# Fitting a minibinder to a CTLH domain-containing protein

The site on this CTLH domain-containing protein from *Marchantia polymorpha* poses a problem of mixed chemistry. Its helices present leucines and aromatic rings among lysines and acidic residues. A binder has to cover the oily surface without stripping water from charges it cannot pair.

Target sequence: MSRTIPWKLKMVTREDWEQKLAAADVRKEDMNKLIMDFFLTQGYIGAAKQFQIESGTEPNMSFEDVRKRMEIRNAVWRGDVEEGIMKANELNPDILDSNPQLSFDLQQQHVIELIRESRVMEALECAQENLAPYCIEPDDTFFRELERTVVLLAFKDPASCPVGELMDIKKREQAAMEIDHAILMSQGHERDPKLHFLLKLLVWAQTKLGEKASYPRIDHISKALYEHEDCSRR

Starting design, a 77-residue minibinder: SDEIQEDAKRAIKIMKIFVPDLLAFLKIIAEFFDDEDKKKLISGIRKALSWDDEDYEELLEEFDEDDFDIDFDDDDE

Predicted complex (target, then binder):
Amino acid sequence: MSRTIPWKLKMVTREDWEQKLAAADVRKEDMNKLIMDFFLTQGYIGAAKQFQIESGTEPNMSFEDVRKRMEIRNAVWRGDVEEGIMKANELNPDILDSNPQLSFDLQQQHVIELIRESRVMEALECAQENLAPYCIEPDDTFFRELERTVVLLAFKDPASCPVGELMDIKKREQAAMEIDHAILMSQGHERDPKLHFLLKLLVWAQTKLGEKASYPRIDHISKALYEHEDCSRR
Amino acid sequence: SDEIQEDAKRAIKIMKIFVPDLLAFLKIIAEFFDDEDKKKLISGIRKALSWDDEDYEELLEEFDEDDFDIDFDDDDE
Repeated sequence: MSRTIPWKLKMVTREDWEQKLAAADVRKEDMNKLIMDFFLTQGYIGAAKQFQIESGTEPNMSFEDVRKRMEIRNAVWRGDVEEGIMKANELNPDILDSNPQLSFDLQQQHVIELIRESRVMEALECAQENLAPYCIEPDDTFFRELERTVVLLAFKDPASCPVGELMDIKKREQAAMEIDHAILMSQGHERDPKLHFLLKLLVWAQTKLGEKASYPRIDHISKALYEHEDCSRR
Repeated sequence: SDEIQEDAKRAIKIMKIFVPDLLAFLKIIAEFFDDEDKKKLISGIRKALSWDDEDYEELLEEFDEDDFDIDFDDDDE
């Protein structure tokens, strides 16, 4: 059953929309909680602490828990994957023990970092000790990824081989985000900020109303949010 | 570092601008919806603003990932 939406949207002027926007009742406490949740989920500890001082908003996560999580994520992000694995196990062994795909992905990245450092014998030992055990069951996915990783060992210039994309720096970033999400979930938190869901909801709503609506679009709010993620990477 | 503190203050300023607009847009845009879509949108707003984790988890179960046409995994690139 399709309703005729275009007549309602065509009748809304920009001035009418702005007037409705100004009249909307938005609770300051709800806004502040969404901002705090975003900063802590994304790891912007400095912004979260400053925001607590300015607004009095209580954090929904321990700053110490966020700091430890960011240490692990940043270790993997910079290529110190062995350190990241060690710290994750010190924090909570169940993070890796209950996530075989994550454990495999981190150990694969560890092998790749050893290859990047020209530590070929250690990389081979790591693959045999830490990747091969996942291939005991007939699981084509793990076995195929182990095979691809081993191909890197056969080449003098791993980045130029047929599977050289495994050497791409973006693989570090993907692994870092995987461990970050797993730590959040182990602490009883969702992996994405509540603001992220609200942004998805806005995009869904704008799609349902169609492209012919006369209202200001918030096409850049997700872009602005991602620009401020970089504060924690420095 | 002065750079890190400046980035934090800029992030706070931007969030203070965009979050109220996002919430206001969601509340107003619901007025143009009818029937099931309006209920879905209003329920989504109310549960996402709830600070009881049980309500938020219930909200995530109400929305299939396929209900969103845009995958946020592509927003970075």

All structures and outcomes here are computed predictions of binding, not measurements. Each design is made from the running best and compared with it. Target residues are labelled as such, and all others belong to the binder.

## 1. Val19→Pro/Pro20→Leu

The modelled interface deteriorates sharply. In the starting design, Val19 in helix 1 rests against target Met31, Ile35 and Leu195, while Pro20 touches target Met31. The variant has no reliable placement. Proline lacks a backbone amide hydrogen, so moving it may distort the helix, though the two replacements cannot be judged separately.

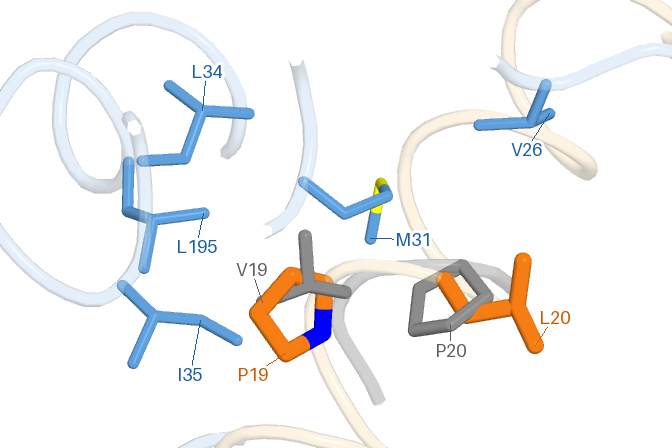
Val19→Pro/Pro20→Leu near target Met31, Ile35 and Leu195, with old side chains gray, new ones orange and target residues blue. Each close-up shows one of several predicted models, with close polar atoms joined by dashes; the description keeps to bonds found in a majority of the models.

## 2. Ala11→Phe/Leu60→Lys

This design outperforms the start in silico and becomes the running best. Ala11 in helix 1 reaches only target Phe39, whereas the new ring also meets target Phe38 and Tyr44. In helix 3, Lys60 gives up the leucine's contact with target Phe197. Joining an aromatic cluster is the likelier source of the gain, but neither replacement is tested alone.

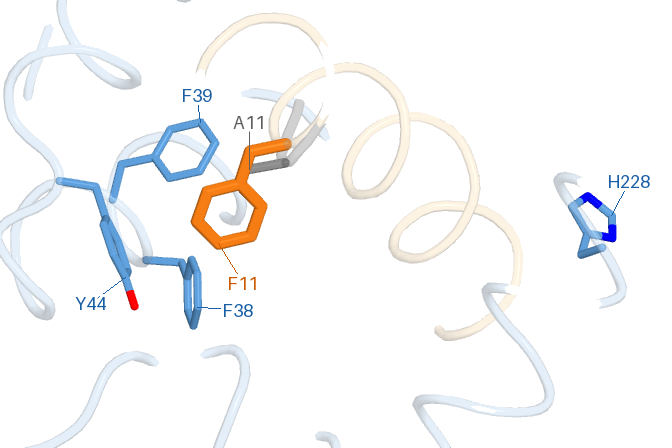
Ala11→Phe with target Phe38, Phe39 and Tyr44.

## 3. Val19→Met/Phe33→Ile

The pair is expected to hurt badly. Val19 sits among target Met31, Leu34, Ile35 and Leu195, and Phe33, in the loop after helix 1, lies against target Trp204, Ala205, Lys208 and Leu209. The model cannot dock the variant with confidence. Both replacements stay hydrophobic, which suggests that shape matters at one or both positions.

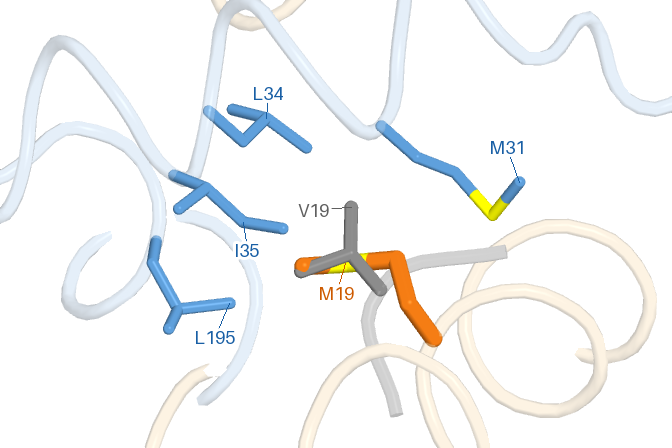
Val19→Met beside target Met31, Leu34, Ile35 and Leu195.

## 4. Lys13→Tyr/Ile45→Leu/Asp76→Trp

The design underperforms in silico. Lys13 in helix 1 and Asp76 in helix 4 have no lasting target contacts, and Ile45 in helix 2 only grazes target Leu198 and Leu201. The variant's position is uncertain, and these sparse contacts do not explain the loss.

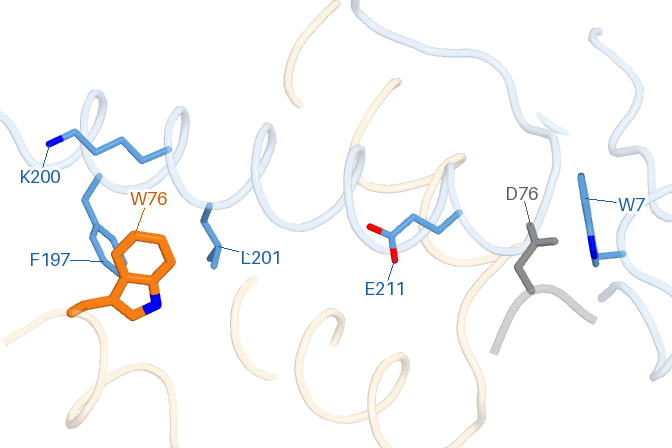
Asp76→Trp, with the variant laid onto the earlier pose and target Trp7, Lys200 and Glu211 among the residues drawn.

## 5. Phe32→Tyr/Leu41→Tyr/Asp55→Asn

The modelled interface improves, and all three replacements carry forward. At the end of helix 1, Tyr32 keeps target Val12, Trp17 and Leu209 as neighbours and adds target Lys10. Tyr41 in helix 2 covers the same target Leu201, Trp204 and Ala205 as the leucine. Asn55 in helix 3 forfeits salt bridges to target Arg27 and Lys33, so these seem dispensable here. Tyrosine may suit partly exposed sites by combining a ring with a water-compatible hydroxyl, but the credit belongs to the set.

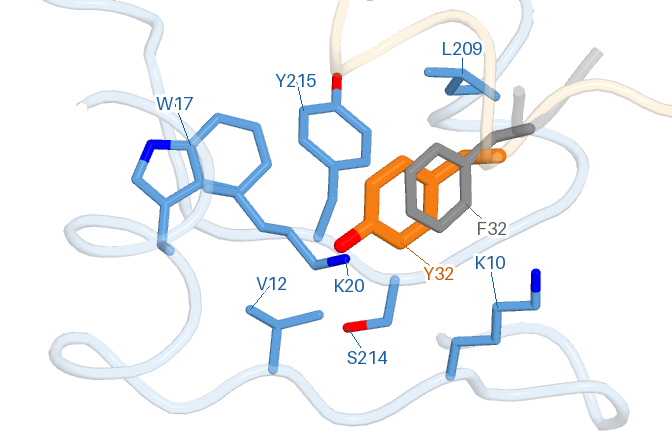
Phe32→Tyr among target Lys10, Val12, Trp17 and Leu209.

## 6. Val19→Phe/Ala24→Leu/Phe72→His

A large loss is predicted. Beforehand, Val19 occupies its hydrophobic niche, Ala24 in helix 1 brushes target Leu21, Ala24 and Val26, and Phe72 in helix 4 meets target His196, Leu199 and Lys200. No dependable complex emerges afterwards. The two enlarged side chains may crowd helix 1 away from the target, although the more polar histidine could contribute.

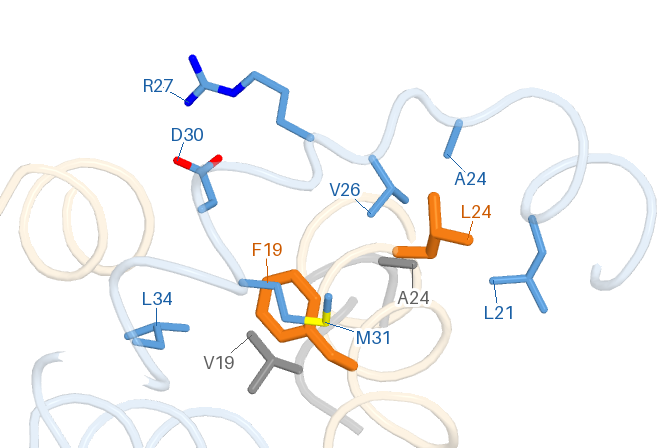
Val19→Phe/Ala24→Leu near target Leu21, Val26, Met31 and Leu34.

## 7. Asp21→Phe/Glu65→Leu

These replacements are expected to help, giving a new running best. Neither acidic residue has a persistent partner on the target. Now Phe21 in helix 1 reaches target Ile218, and Leu65, in the loop after helix 3, lies against target Lys200, whose long hydrocarbon stem can accept nonpolar contact. Some contacts elsewhere shift, but trading unpaired charges for added packing plausibly explains the gain.

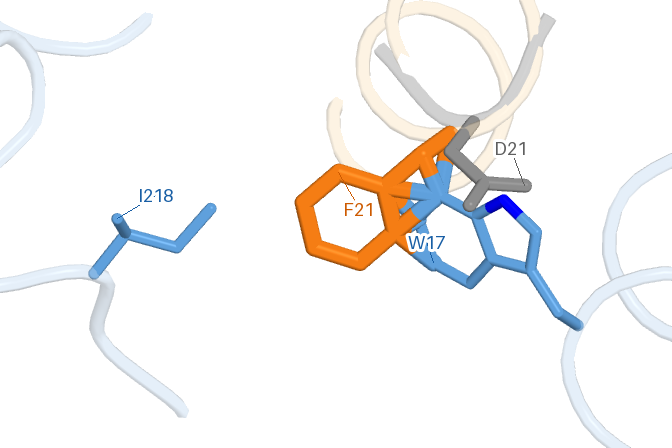
Asp21→Phe with target Trp17 and Ile218.

## 8. Asp7→Glu/Glu57→Asp

The modelled interface is essentially unchanged, so the running best stays. Asp7 in helix 1 skims target Cys231 and Ser232, and Glu7 finds no regular partner. In helix 3, Asp57 remains near the like charge of target Glu190, just as Glu57 does. Both replacements preserve charge, so any repulsion presumably persists.

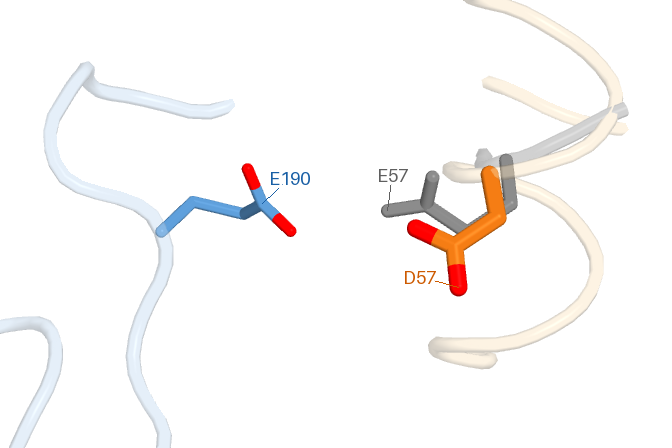
Glu57→Asp beside target Glu190.

## 9. Val19→Ile/Phe72→Tyr

In silico, this design underperforms the running best. Ile19 retains target Met31, Leu34 and Ile35 but loses target Leu195. Phe72 contacts target His196 and Tyr226, whereas Tyr72 only grazes target His196 and Leu199. Nearby, Phe11, Met15 and Lys16 each lose an aromatic partner. Even one extra carbon at position 19 may unseat helix 1, though the tyrosine's effect is not separated.

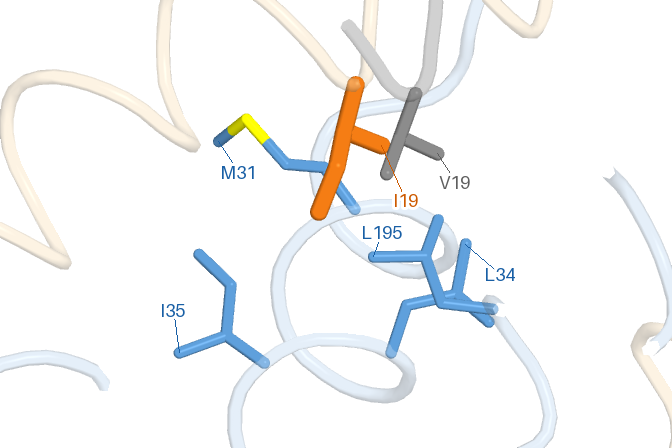
Val19→Ile among target Met31, Leu34, Ile35 and Leu195.

## 10. Ile45→Met/Phe72→Ser

The prediction holds about level, and neither replacement is kept. Met45 settles against target Leu201, which the isoleucine only brushes. Ser72 gives up the ring's contacts with target His196 and Tyr226 and just reaches target Val203. Either a gain offsets a loss, or the ring at position 72 contributes little.

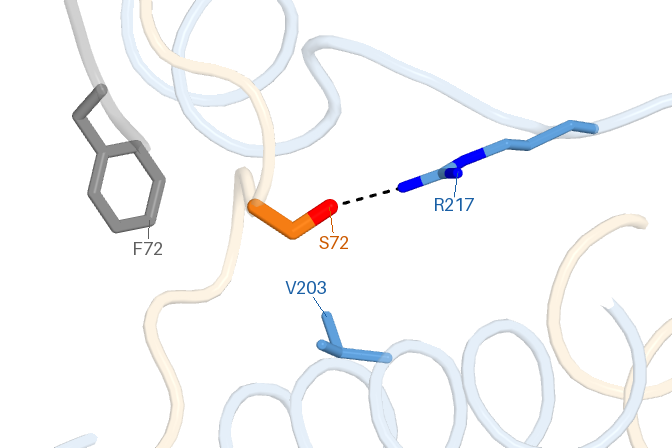
Phe72→Ser near target Val203 and Arg217, with the old binder laid onto the new pose.

## 11. Phe25→Trp/Lys60→Asn

Here the modelled interface deteriorates. Phe25 in helix 1 contacts target Leu202, Pro216, Arg217 and Ile218. Trp25 keeps target Leu202 and Ile218 and gains target Trp17 but loses the other two, while Phe21 slips off target Ile218. Lys60, which in the running best now pairs with target Glu190 and lies on target Phe197, becomes an asparagine that hardly reaches the latter. The bulkier ring, the lost salt bridge or both could be responsible.

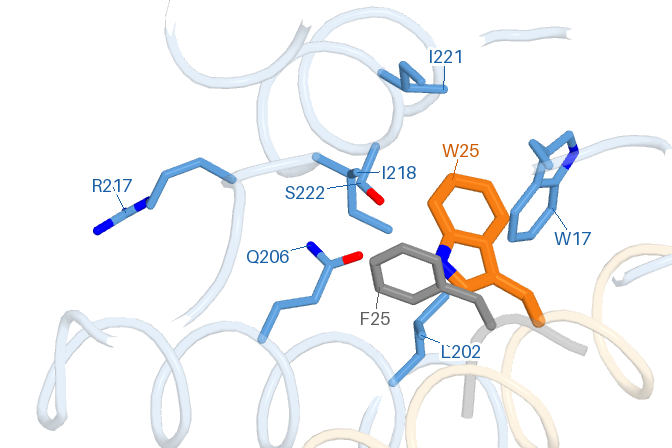
Phe25→Trp with target Trp17, Leu202, Arg217 and Ile218.

## 12. Leu23→Glu/Trp51→Arg/Asp75→Glu

This design underperforms by a wide margin in silico. Leu23 in helix 1 contacts target Val26 and Leu34, and Trp51, in the loop after helix 2, spans target Lys33, Leu34, Asp37 and Lys194. Asp75 in helix 4 has no stable partner. The variant finds no convincing pose. Putting two charges around target Leu34 probably costs hydration without replacing the lost packing, and arginine might also be repelled by the target lysines.

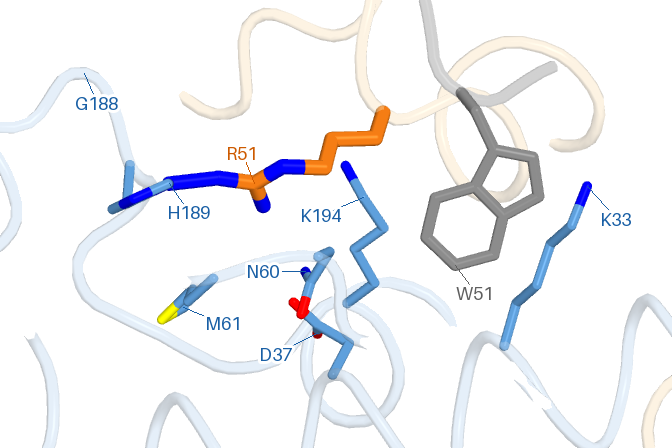
Trp51→Arg near target Lys33, Asp37 and Lys194.

## 13. Trp51→Ile/Ile70→Asp

The combination is expected to hurt. Ile51 still touches target Asp37 and Lys194 but no longer reaches target Lys33 or Leu34. In the loop before helix 4, Ile70 lies on target Leu199 and Lys200, and Asp70 holds neither. Both positions lose nonpolar coverage, a likely cause. The broad indole seems hard to substitute, although it is never replaced alone.

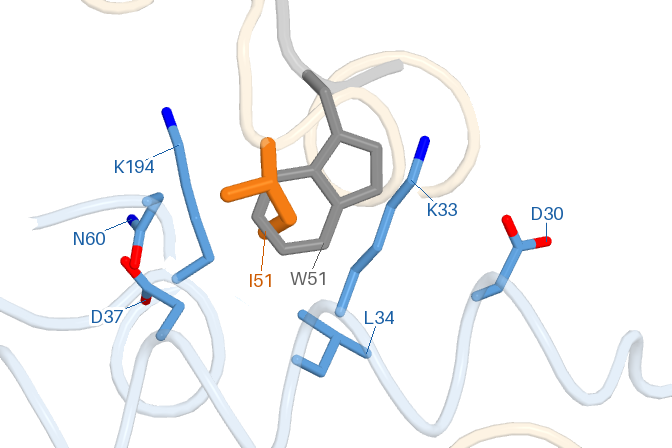
Trp51→Ile with target Lys33, Leu34, Asp37 and Lys194.

## 14. Met15→Val/Phe33→Asp/Tyr41→Phe

The modelled interface deteriorates severely. In the running best, Met15 in helix 1 extends to target Ile35, Phe38 and Phe39, while Phe33 and Tyr41 share target Trp204 and Ala205. The variant cannot be placed reliably. Valine is shorter and less favourable in a helix, and aspartate brings charge to a largely nonpolar patch. As in design 3, removal of the Phe33 ring accompanies a large loss, suggesting an anchoring role without proving it.

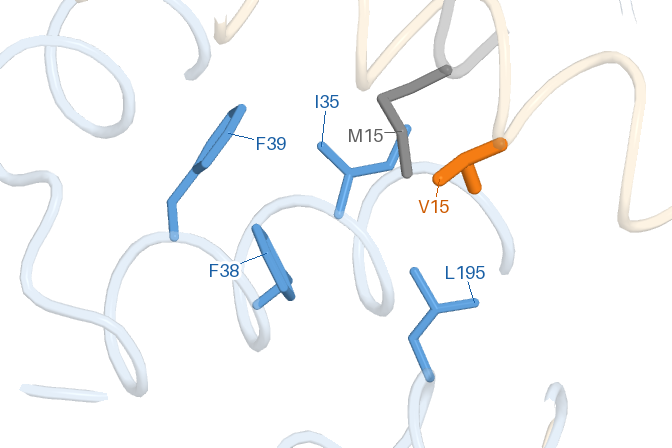
Met15→Val beside target Ile35, Phe38 and Phe39.

## 15. Ile12→Phe/Phe68→Tyr

The design performs about as well as the running best in silico and is not adopted. Phe12 in helix 1 adds target Ala47 and Glu54 to the isoleucine's partners, target Phe39, Gln50 and Phe51. Tyr68, in the loop after helix 3, keeps packing with target Lys200 and Val203 and adds target Trp204, but loses a backbone hydrogen bond to that lysine. Phe11 also leaves target Phe39, so gains and losses may cancel.

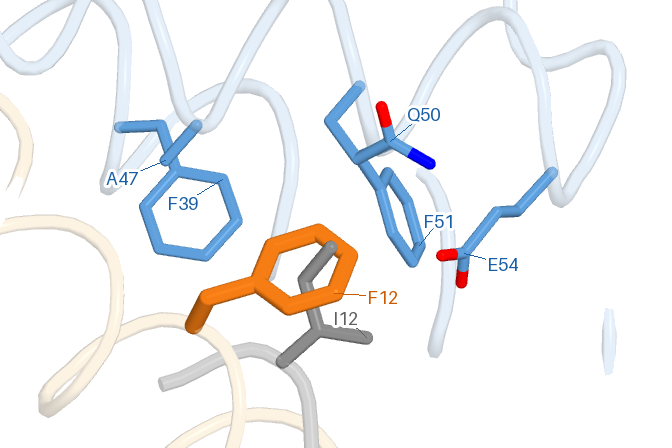
Ile12→Phe among target Phe39, Ala47, Gln50, Phe51 and Glu54.

## 16. Ala8→Gln/Asp76→Phe

The modelled interface improves, making this the running best. Gln8 in helix 1 extends the alanine's contact with target Ala47 to target Gly46. Phe76 reaches target Ile221, where the aspartate has no partner, and Phe21 gains target Ala224 and Leu225. Wider coverage of this nonpolar patch may help. However, design 4 loses ground with tryptophan at position 76, among other changes, so an aromatic ring there is no guarantee.

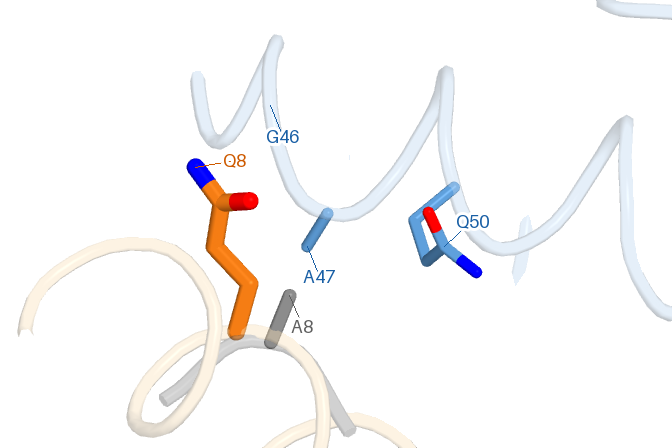
Ala8→Gln with target Gly46, Ala47 and Gln50.

## 17. Leu26→Asp/Tyr32→Phe/Lys40→Asn

These replacements are expected to hurt greatly. Leu26 in helix 1 sits on target Leu198 and Leu202, and Lys40 in helix 2 lies along target Trp204. Tyr32 now packs with target Trp17, Leu209 and Tyr215 and hydrogen-bonds to the backbone of target Ser214. The variant has no trustworthy pose. A carboxylate facing two leucines is the leading suspect, since earlier designs dock with Phe32, but the lost hydroxyl and shorter residue 40 may add to the cost.

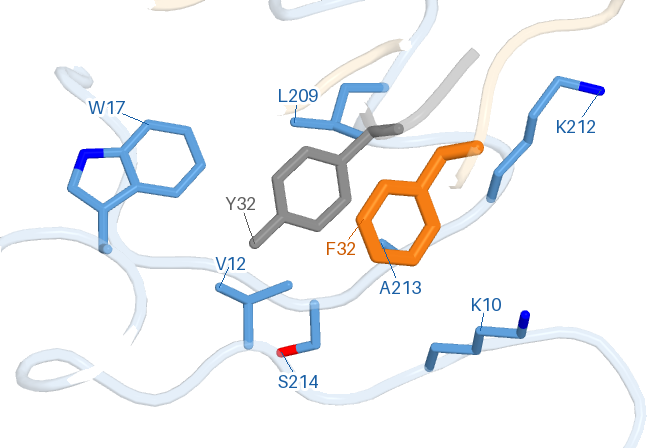
Tyr32→Phe near target Trp17, Leu209 and Ser214.

## What the predictions favor

Design 16 is the overall best. It far outperforms the start in silico, has a confidently modelled interface, and carries Ala8→Gln/Ala11→Phe/Asp21→Phe/Phe32→Tyr/Leu41→Tyr/Asp55→Asn/Leu60→Lys/Glu65→Leu/Asp76→Phe.

Final sequence: SDEIQEDQKRFIKIMKIFVPFLLAFLKIIAEYFDDEDKKKYISGIRKALSWDDENYEELKEEFDLDDFDIDFDDDFE

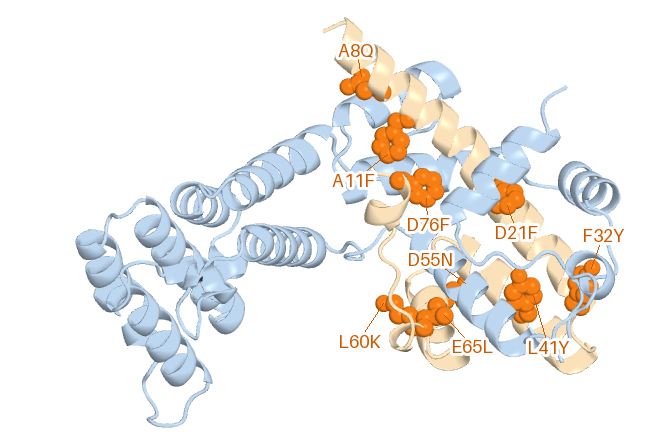
The whole final complex, with the target pale blue, the binder pale orange and side chains that differ from the start shown as orange spheres.

Because the replacements come in groups, preferences at single positions remain inferences. The predictions favor a closely fitted hydrophobic face on helix 1: a ring at 11 and a long, flexible methionine at 15 against target Phe38 and Phe39, a compact valine at 19 beside target Met31 and Ile35, and leucines at 23 and 26 over target Leu34, Leu198 and Leu202. Every design that replaces Val19 fares worse.

Around that core, they favor aromatic side chains. Phe21, Phe25 and Phe76 cover the region around target Ile218 and Ile221. Tyr32 offers a ring to target Trp17 and a hydrogen bond to target Ser214. Phe33 and Tyr41 meet target Trp204, and Trp51 spans target Lys33, Leu34 and Lys194. At the edge, Lys60 complements target Glu190 and Leu65 lies along target Lys200, while positions 7, 12, 57 and 68 appear to tolerate the replacements tried.

The predictions argue against shifting the proline in helix 1, adding bulk at 19 or 25, removing the rings at 33 or 51, and placing charges on the nonpolar contacts at 23, 26, 33 or 70. They favor adding nonpolar surface where an unpaired side chain can reach the target, while leaving the snug core intact.